The binder covers a varied surface on MraZ, a transcriptional regulator from Algoriphagus: a helix rich in arginine and lysine, a hydrophobic patch beside it, and neighbouring loops with lysines close at hand. All the structures and binding changes we will discuss come from computation, and none has been confirmed by measurement.

Here is the target: MFNCRYDCKLDPKGRLVLPSKIKGAIPEANGNALMLQMAADRCLKLYPMVEFRKLESQVNALSDHNEETRRLKRSFFTRITEVELDSAGRFLIPKAFQEYAGLDKDVILVGVGSKIEMWSADRYKDFVIEDDIEMSKQMEKHLS

And here is the starting binder, a small protein of 88 residues: MVSKEEIRRLLKPLKPPRDQDELEDKEFFERRVRKVEEILRSLGISLSIPEGDSVYLISKNGKEIEMPKYVLANTSYGLEYVIFEALQ

Every substitution is in the binder, and each mutant is built from, and compared with, the best design so far.

## Mutant 1

On this prediction, Gln20Leu/Val82Phe/Glu85Asp would make binding weaker. Leu20 trades a hydrogen bond to the backbone of target Lys95 for contact with target Gly14 and Leu92. Phe82 presses against target Thr78, while the shorter Asp85 loses the salt bridges to target Arg70 and Arg74. We cannot yet divide the blame.

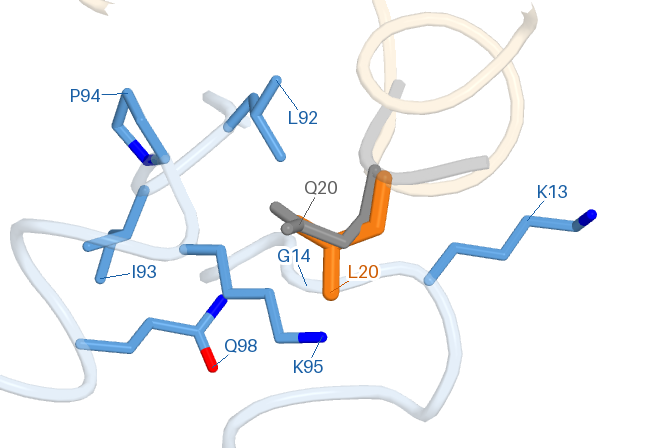
Gln20Leu near target Lys13, Leu92 and Lys95, with the old side chain gray, the new one orange and target residues blue. These views use one predicted model apiece and draw its polar contacts as dashes; a bond that most other predictions lack is treated as absent in the text.

## Mutant 2

Val82Phe alone leaves the binder's predicted hold much looser, with no reliable placement on the target. Val82, in the binder's last helix, only grazes target Arg74 and Thr78, so a ring may be too bulky here.

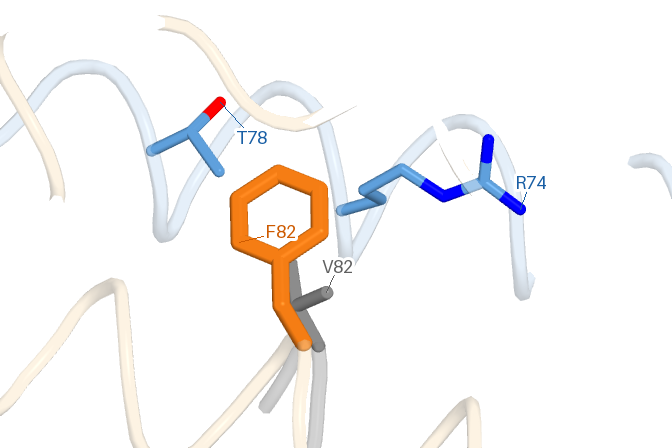
Val82Phe, laid onto the earlier pose, beside target Arg74 and Thr78.

## Mutant 3

Following Tyr70Phe/Asn74His/Gly78Ala, the modelled complex is far less stable, and its arrangement is uncertain. Phe70 lacks the hydroxyl that could bond to the backbone of target Thr78. His74 replaces a contact with target Pro94, and Ala78 adds a methyl where the binder's backbone meets that of target Phe77. Any of these could matter.

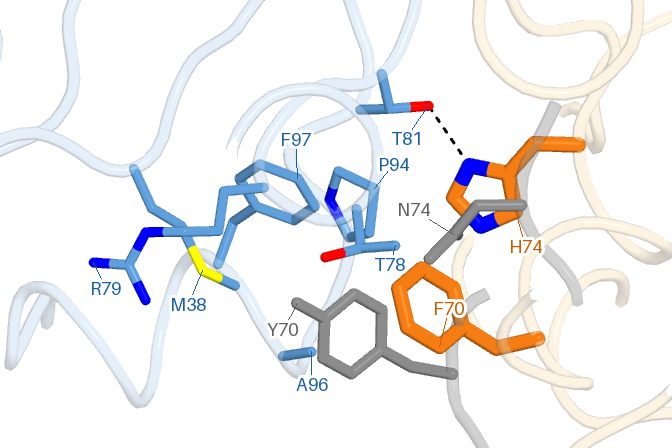
Tyr70Phe/Asn74His near target Met38, Thr78, Pro94 and Ala96.

## Mutant 4

Ile65Glu/Tyr81Met/Glu85Ser is predicted to weaken binding greatly, leaving no trustworthy pose. The original residues all touch target Arg74, and Tyr81 also hydrogen-bonds to target Asp64. Losing a ring, a hydrophobic contact and salt bridges together probably strips this patch of its support.

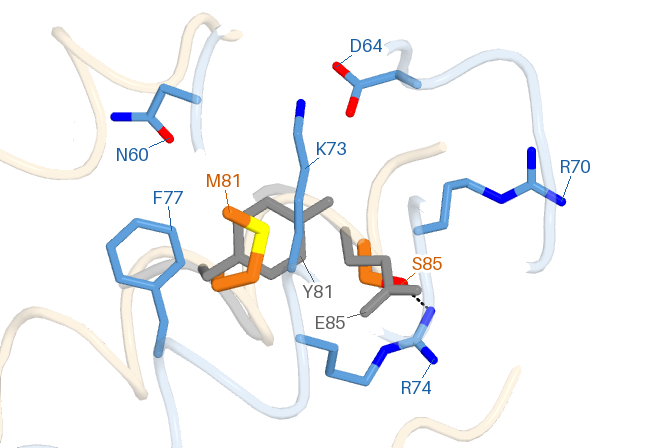
Tyr81Met/Glu85Ser facing target Asp64, Arg70, Arg74 and Phe77.

## Mutant 5

Arg18Lys leaves the computed hold about as it was. This loop residue keeps its charge and merely brushes target Leu92 either way. We set it aside.

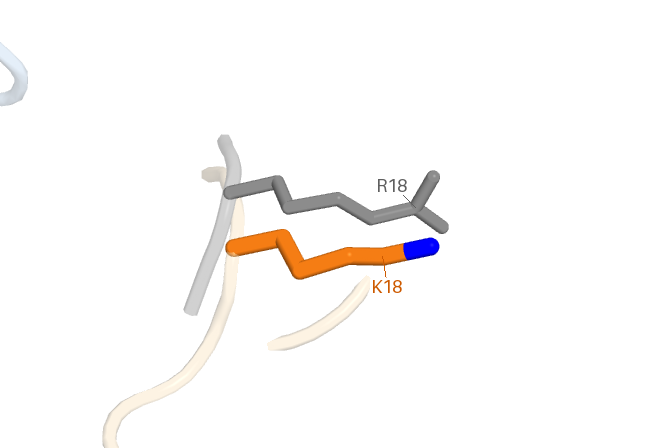
Arg18Lys, with no target residue close enough to draw.

## Mutant 6

Following Arg18Lys/Gln20Leu/Glu85Asp, the predicted complex is more stable. Lys18 has no lasting contact, but Leu20 nestles among target Lys13, Gly14, Leu92, Pro94 and Lys95, whose nonpolar portions should suit it. This time Asp85 keeps the salt bridges to target Arg70 and Arg74, which suggests Phe82 was the trouble in the first mutant. We carry all three forward, crediting none individually.

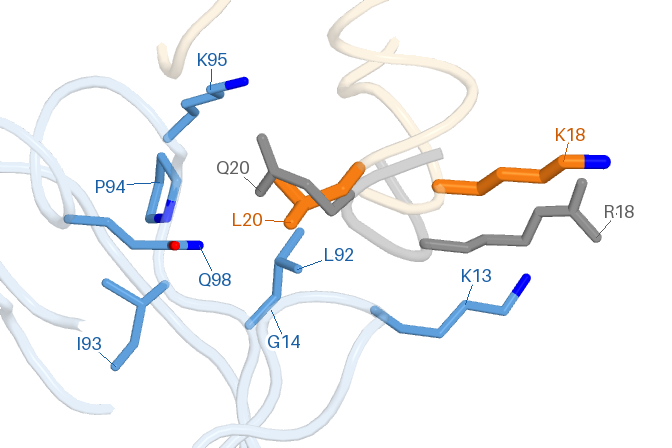
Gln20Leu/Arg18Lys near target Lys13, Gly14, Leu92, Pro94 and Lys95.

## Mutant 7

On this prediction, Tyr70Asp/Leu72Pro/Gly78Ser would make binding much weaker, with no dependable pose. Asp70 removes the ring lying against target Met38 and Ala96. Leu72 has no regular target contact, but proline may disrupt its helix, and Ser78 may crowd the backbone of target Phe77.

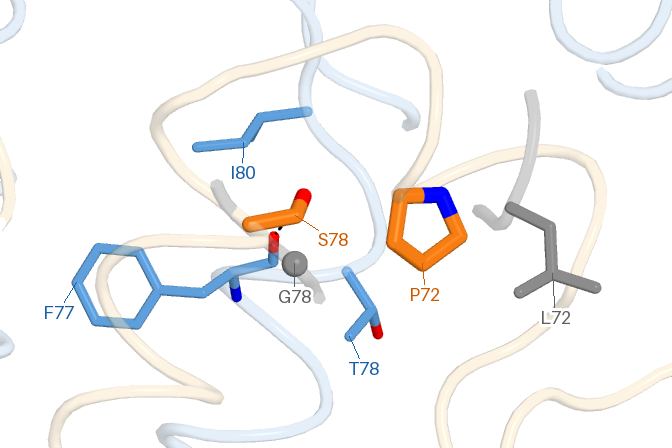
Gly78Ser/Leu72Pro near target Phe77, Thr78 and Ile80.

## Mutant 8

Ser76Arg tightens the predicted hold, and we keep it. Neither side chain at this loop position consistently touches the target. Elsewhere, binder Asp19 gains a salt bridge to target Lys13, so the benefit may be indirect.

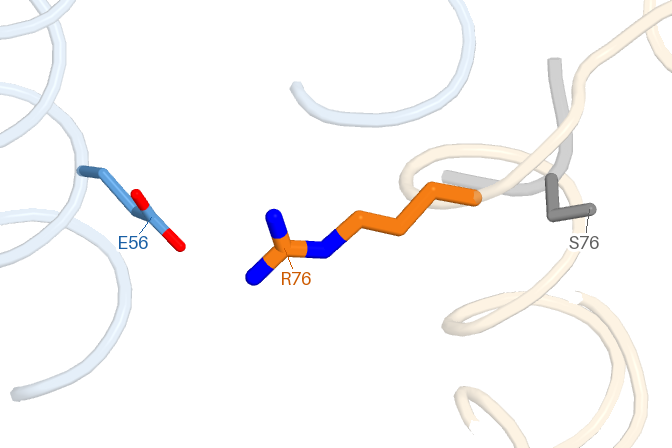
Ser76Arg near target Glu56.

## Mutant 9

Following Ile65Leu/Tyr70Leu/Arg76Gln, the modelled complex is far less stable and cannot be placed with confidence. Leu65 reshapes the contact with target Arg74, and Gln76 removes the charge just added. Leu70 has neither ring nor hydroxyl, making it a plausible, though unisolated, cause.

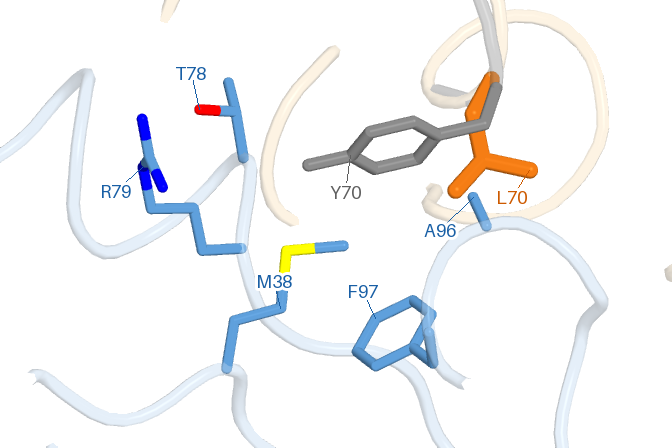
Tyr70Leu near target Met38, Thr78, Ala96 and Phe97.

## Mutant 10

Tyr77Val/Asp85Gln/Gln88Glu is expected to weaken binding. Val77 still touches target Met35 and Phe77 but no longer reaches Phe52 and Ile80. Neutral Gln85 offers target Arg74 a hydrogen bond in place of salt bridges, and Glu88 puts negative charge near target Asp64. Both filling and charge matching seem to suffer.

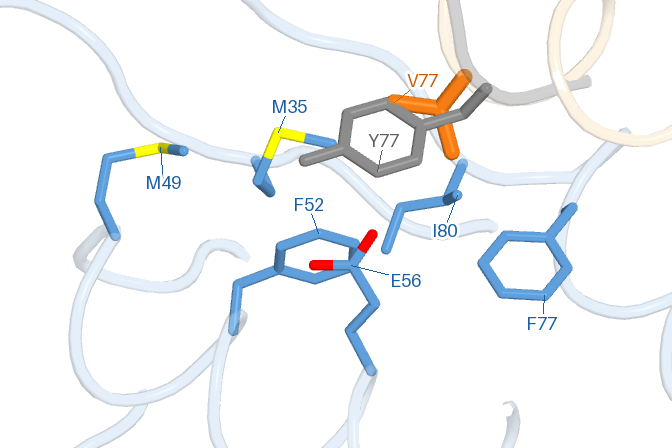
Tyr77Val among target Met35, Phe52, Phe77 and Ile80.

## Mutant 11

Gly78Arg leaves the computed hold much looser, with no credible pose. Gly78 makes a backbone hydrogen bond with target Phe77, and this close approach probably leaves little room for a side chain. That would fit the alanine and serine mutants too.

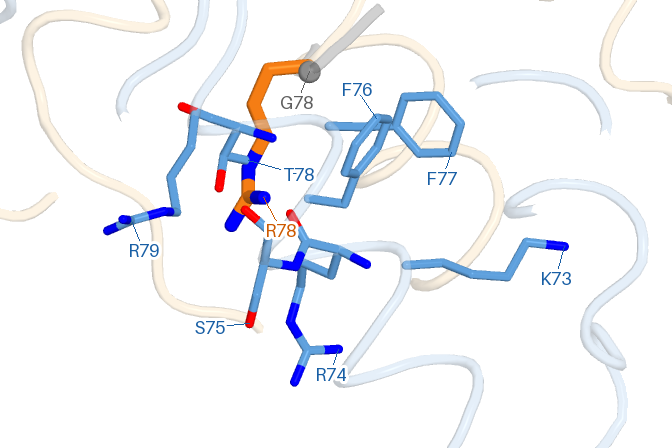
Gly78Arg, laid onto the earlier pose, against target Arg74, Phe77 and Thr78.

## Mutant 12

Following Lys4Leu, the predicted complex is less stable. Lys4, in the binder's first helix, forms a salt bridge with target Asp64 while lying near the like charge of target Lys73. Leucine engages neither, so the attraction apparently outweighs the repulsion here.

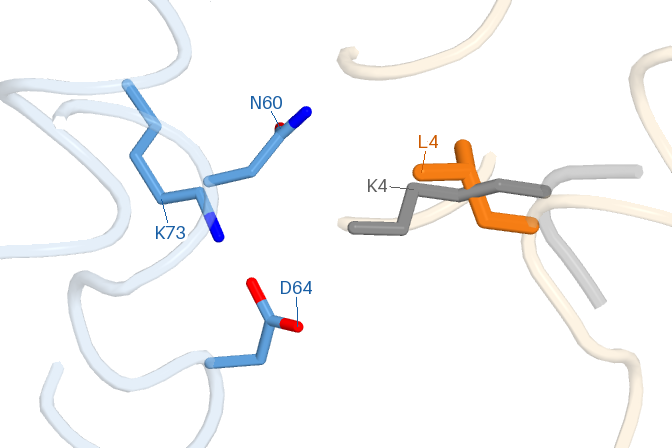
Lys4Leu near target Asn60, Asp64 and Lys73.

## Mutant 13

On this prediction, Lys4Leu/Leu23Glu/Ala86Val would make binding stronger. Leu4 again gives up its salt bridge, and position 86 stays clear of the target. Glu23 keeps leucine's contact with target Pro94 and adds a hydrogen bond to the backbone of target Lys95. That is the likeliest source of the gain, although Val86 could help indirectly. All three go forward.

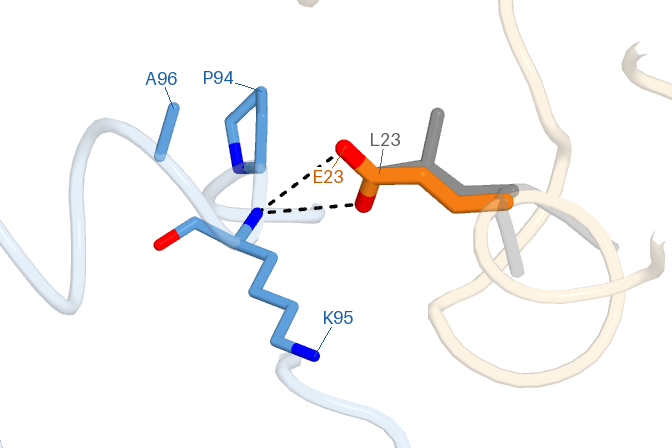
Leu23Glu beside target Pro94, Lys95 and Ala96.

## Mutant 14

Val82Phe, on this newer background, leaves the predicted hold much looser. The ring leans on target Thr78, which valine only skims, but binder Val71 loses that same threonine and Ile65 loses target Arg74. The added bulk seems to displace its neighbours.

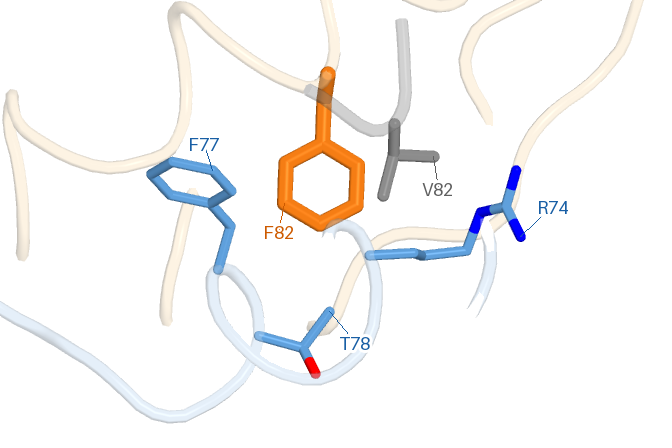
Val82Phe beside target Arg74, Phe77 and Thr78.

## Mutant 15

Following Glu23Ser/Ile65Asp/Pro68Ala, the modelled complex is far less stable, without a settled pose. Ser23 may be too short to reach the backbone of target Lys95, and Asp65 replaces a hydrophobic contact with target Arg74. Pro68 has no persistent target contact, though it may help shape its strand.

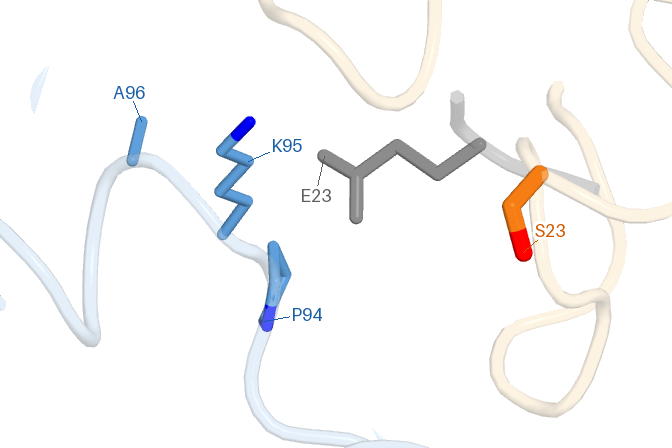
Glu23Ser, laid onto the earlier pose, near target Pro94, Lys95 and Ala96.

## Mutant 16

Ala73Tyr is predicted to strengthen binding, and we keep it. Position 73, in the binder's fourth helix, makes no sustained target contact before or after. However, binder Tyr77 now touches and hydrogen-bonds to target Glu56, so the new ring may help position that loop.

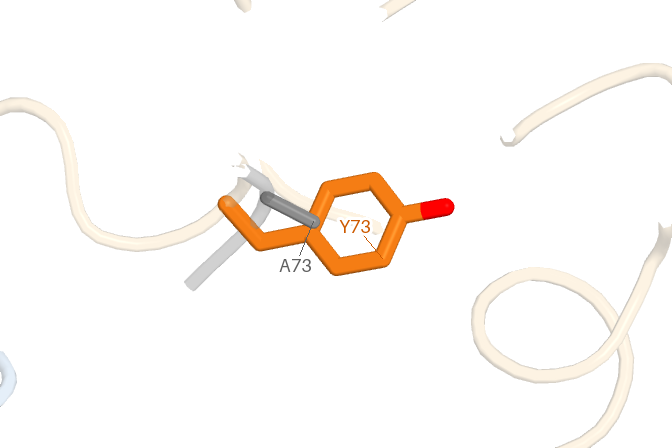
Ala73Tyr, with no target residue close enough to draw.

## Mutant 17

Leu20Phe leaves the computed hold much looser. Leucine sits against target Lys13, Gly14 and Lys95, whereas phenylalanine finds no stable contact. Binder Glu23 and Glu24 also lose their bonds to target Lys95, suggesting that the ring dislodges this helix.

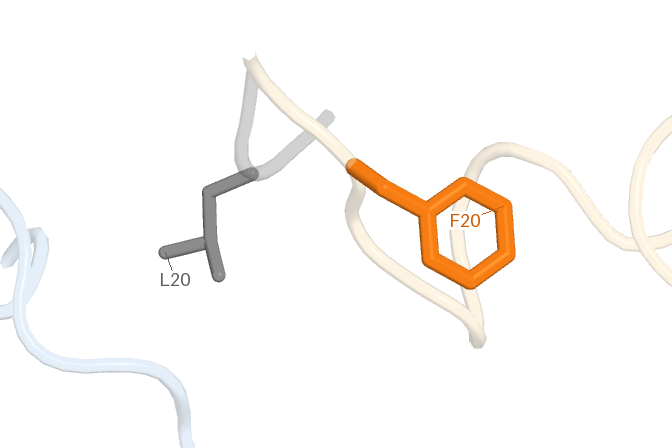
Leu20Phe, with the old binder laid onto the new pose and no target residue close enough to draw.

## Mutant 18

Following Tyr77Phe/Phe84Arg/Asp85Lys, the predicted complex is far less stable. Phe77 of the binder stays in the hydrophobic patch but loses the hydrogen bond to target Glu56. Arg84 loses contact with target Asp64. Lys85 pairs with that aspartate instead of target Arg70 and Arg74, probably a poor exchange on such a positive surface.

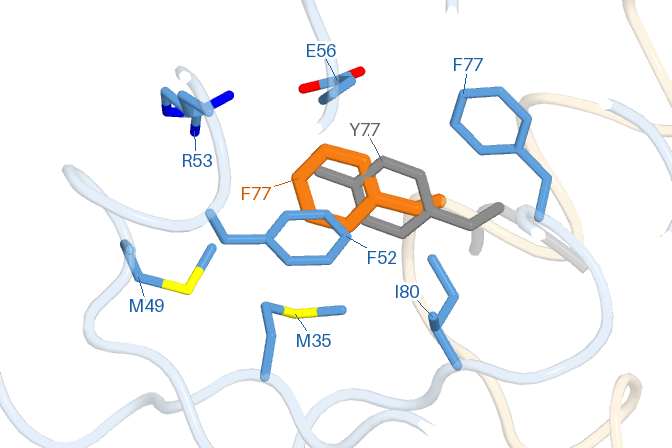
Tyr77Phe among target Met35, Met49, Phe52, Glu56 and Ile80.

## Mutant 19

On this prediction, Asp19Phe/Leu20Trp/Phe84Arg would make binding much weaker. Phe19 moves from target Lys13 to Arg15, Phe91 and Leu92, while Trp20 loses leucine's contacts, and binder Glu23 and Glu24 again release target Lys95. Arg84 bridges to target Asp64 but sits near target Lys73. The pattern echoes Leu20Phe, pointing to excess bulk.

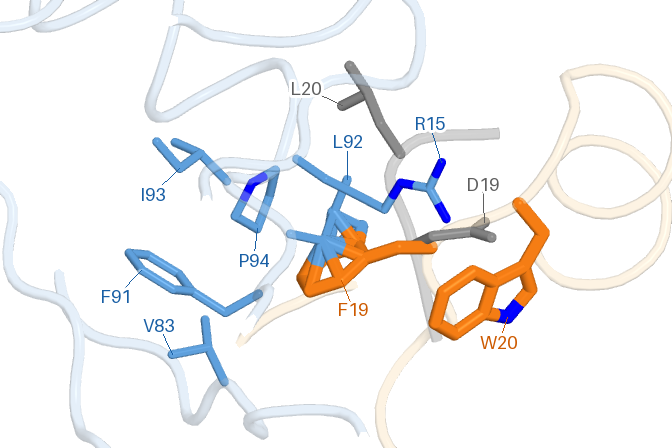
Leu20Trp/Asp19Phe, with the old binder laid onto the new pose, near target Arg15, Phe91 and Leu92.

## What this target asks of a binder

The best design overall is mutant 16, predicted to bind far better than the start, with a confidently modelled interface. It carries Lys4Leu/Arg18Lys/Gln20Leu/Leu23Glu/Ala73Tyr/Ser76Arg/Glu85Asp/Ala86Val.

Its sequence is: MVSLEEIRRLLKPLKPPKDLDEEEDKEFFERRVRKVEEILRSLGISLSIPEGDSVYLISKNGKEIEMPKYVLYNTRYGLEYVIFDVLQ

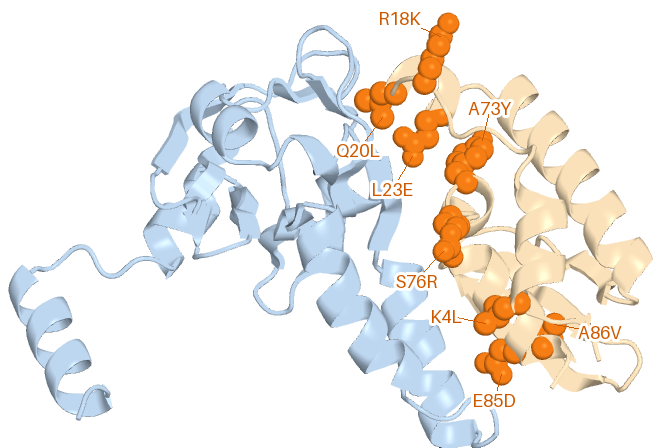
The final complex, with the target pale blue, the binder pale orange and the changed side chains as orange spheres.

At the centre, the predictions favor tyrosines that combine packing with hydrogen bonding: binder Tyr70 by target Met38 and Thr78, Tyr77 between the hydrophobic patch and target Glu56, and Tyr81 along the basic helix, reaching target Asp64. They also favor keeping Ile65 against target Arg74 and Phe84 against target Asp64, although these five positions were changed only in combinations.

Around target Lys13 and Lys95, they favor leucine at binder position 20, flanked by acidic residues at 21, 23 and 24. Facing target Arg70 and Arg74, they favor an acid at 85. Tyr73 and Arg76 appear to help without direct contact.

What they disfavor, above all, is bulk where the fit is close: keep glycine at 78, avoid aromatic rings at 20 and 82, and be wary of positive charge at 84 and 85, beside the target's basic helix.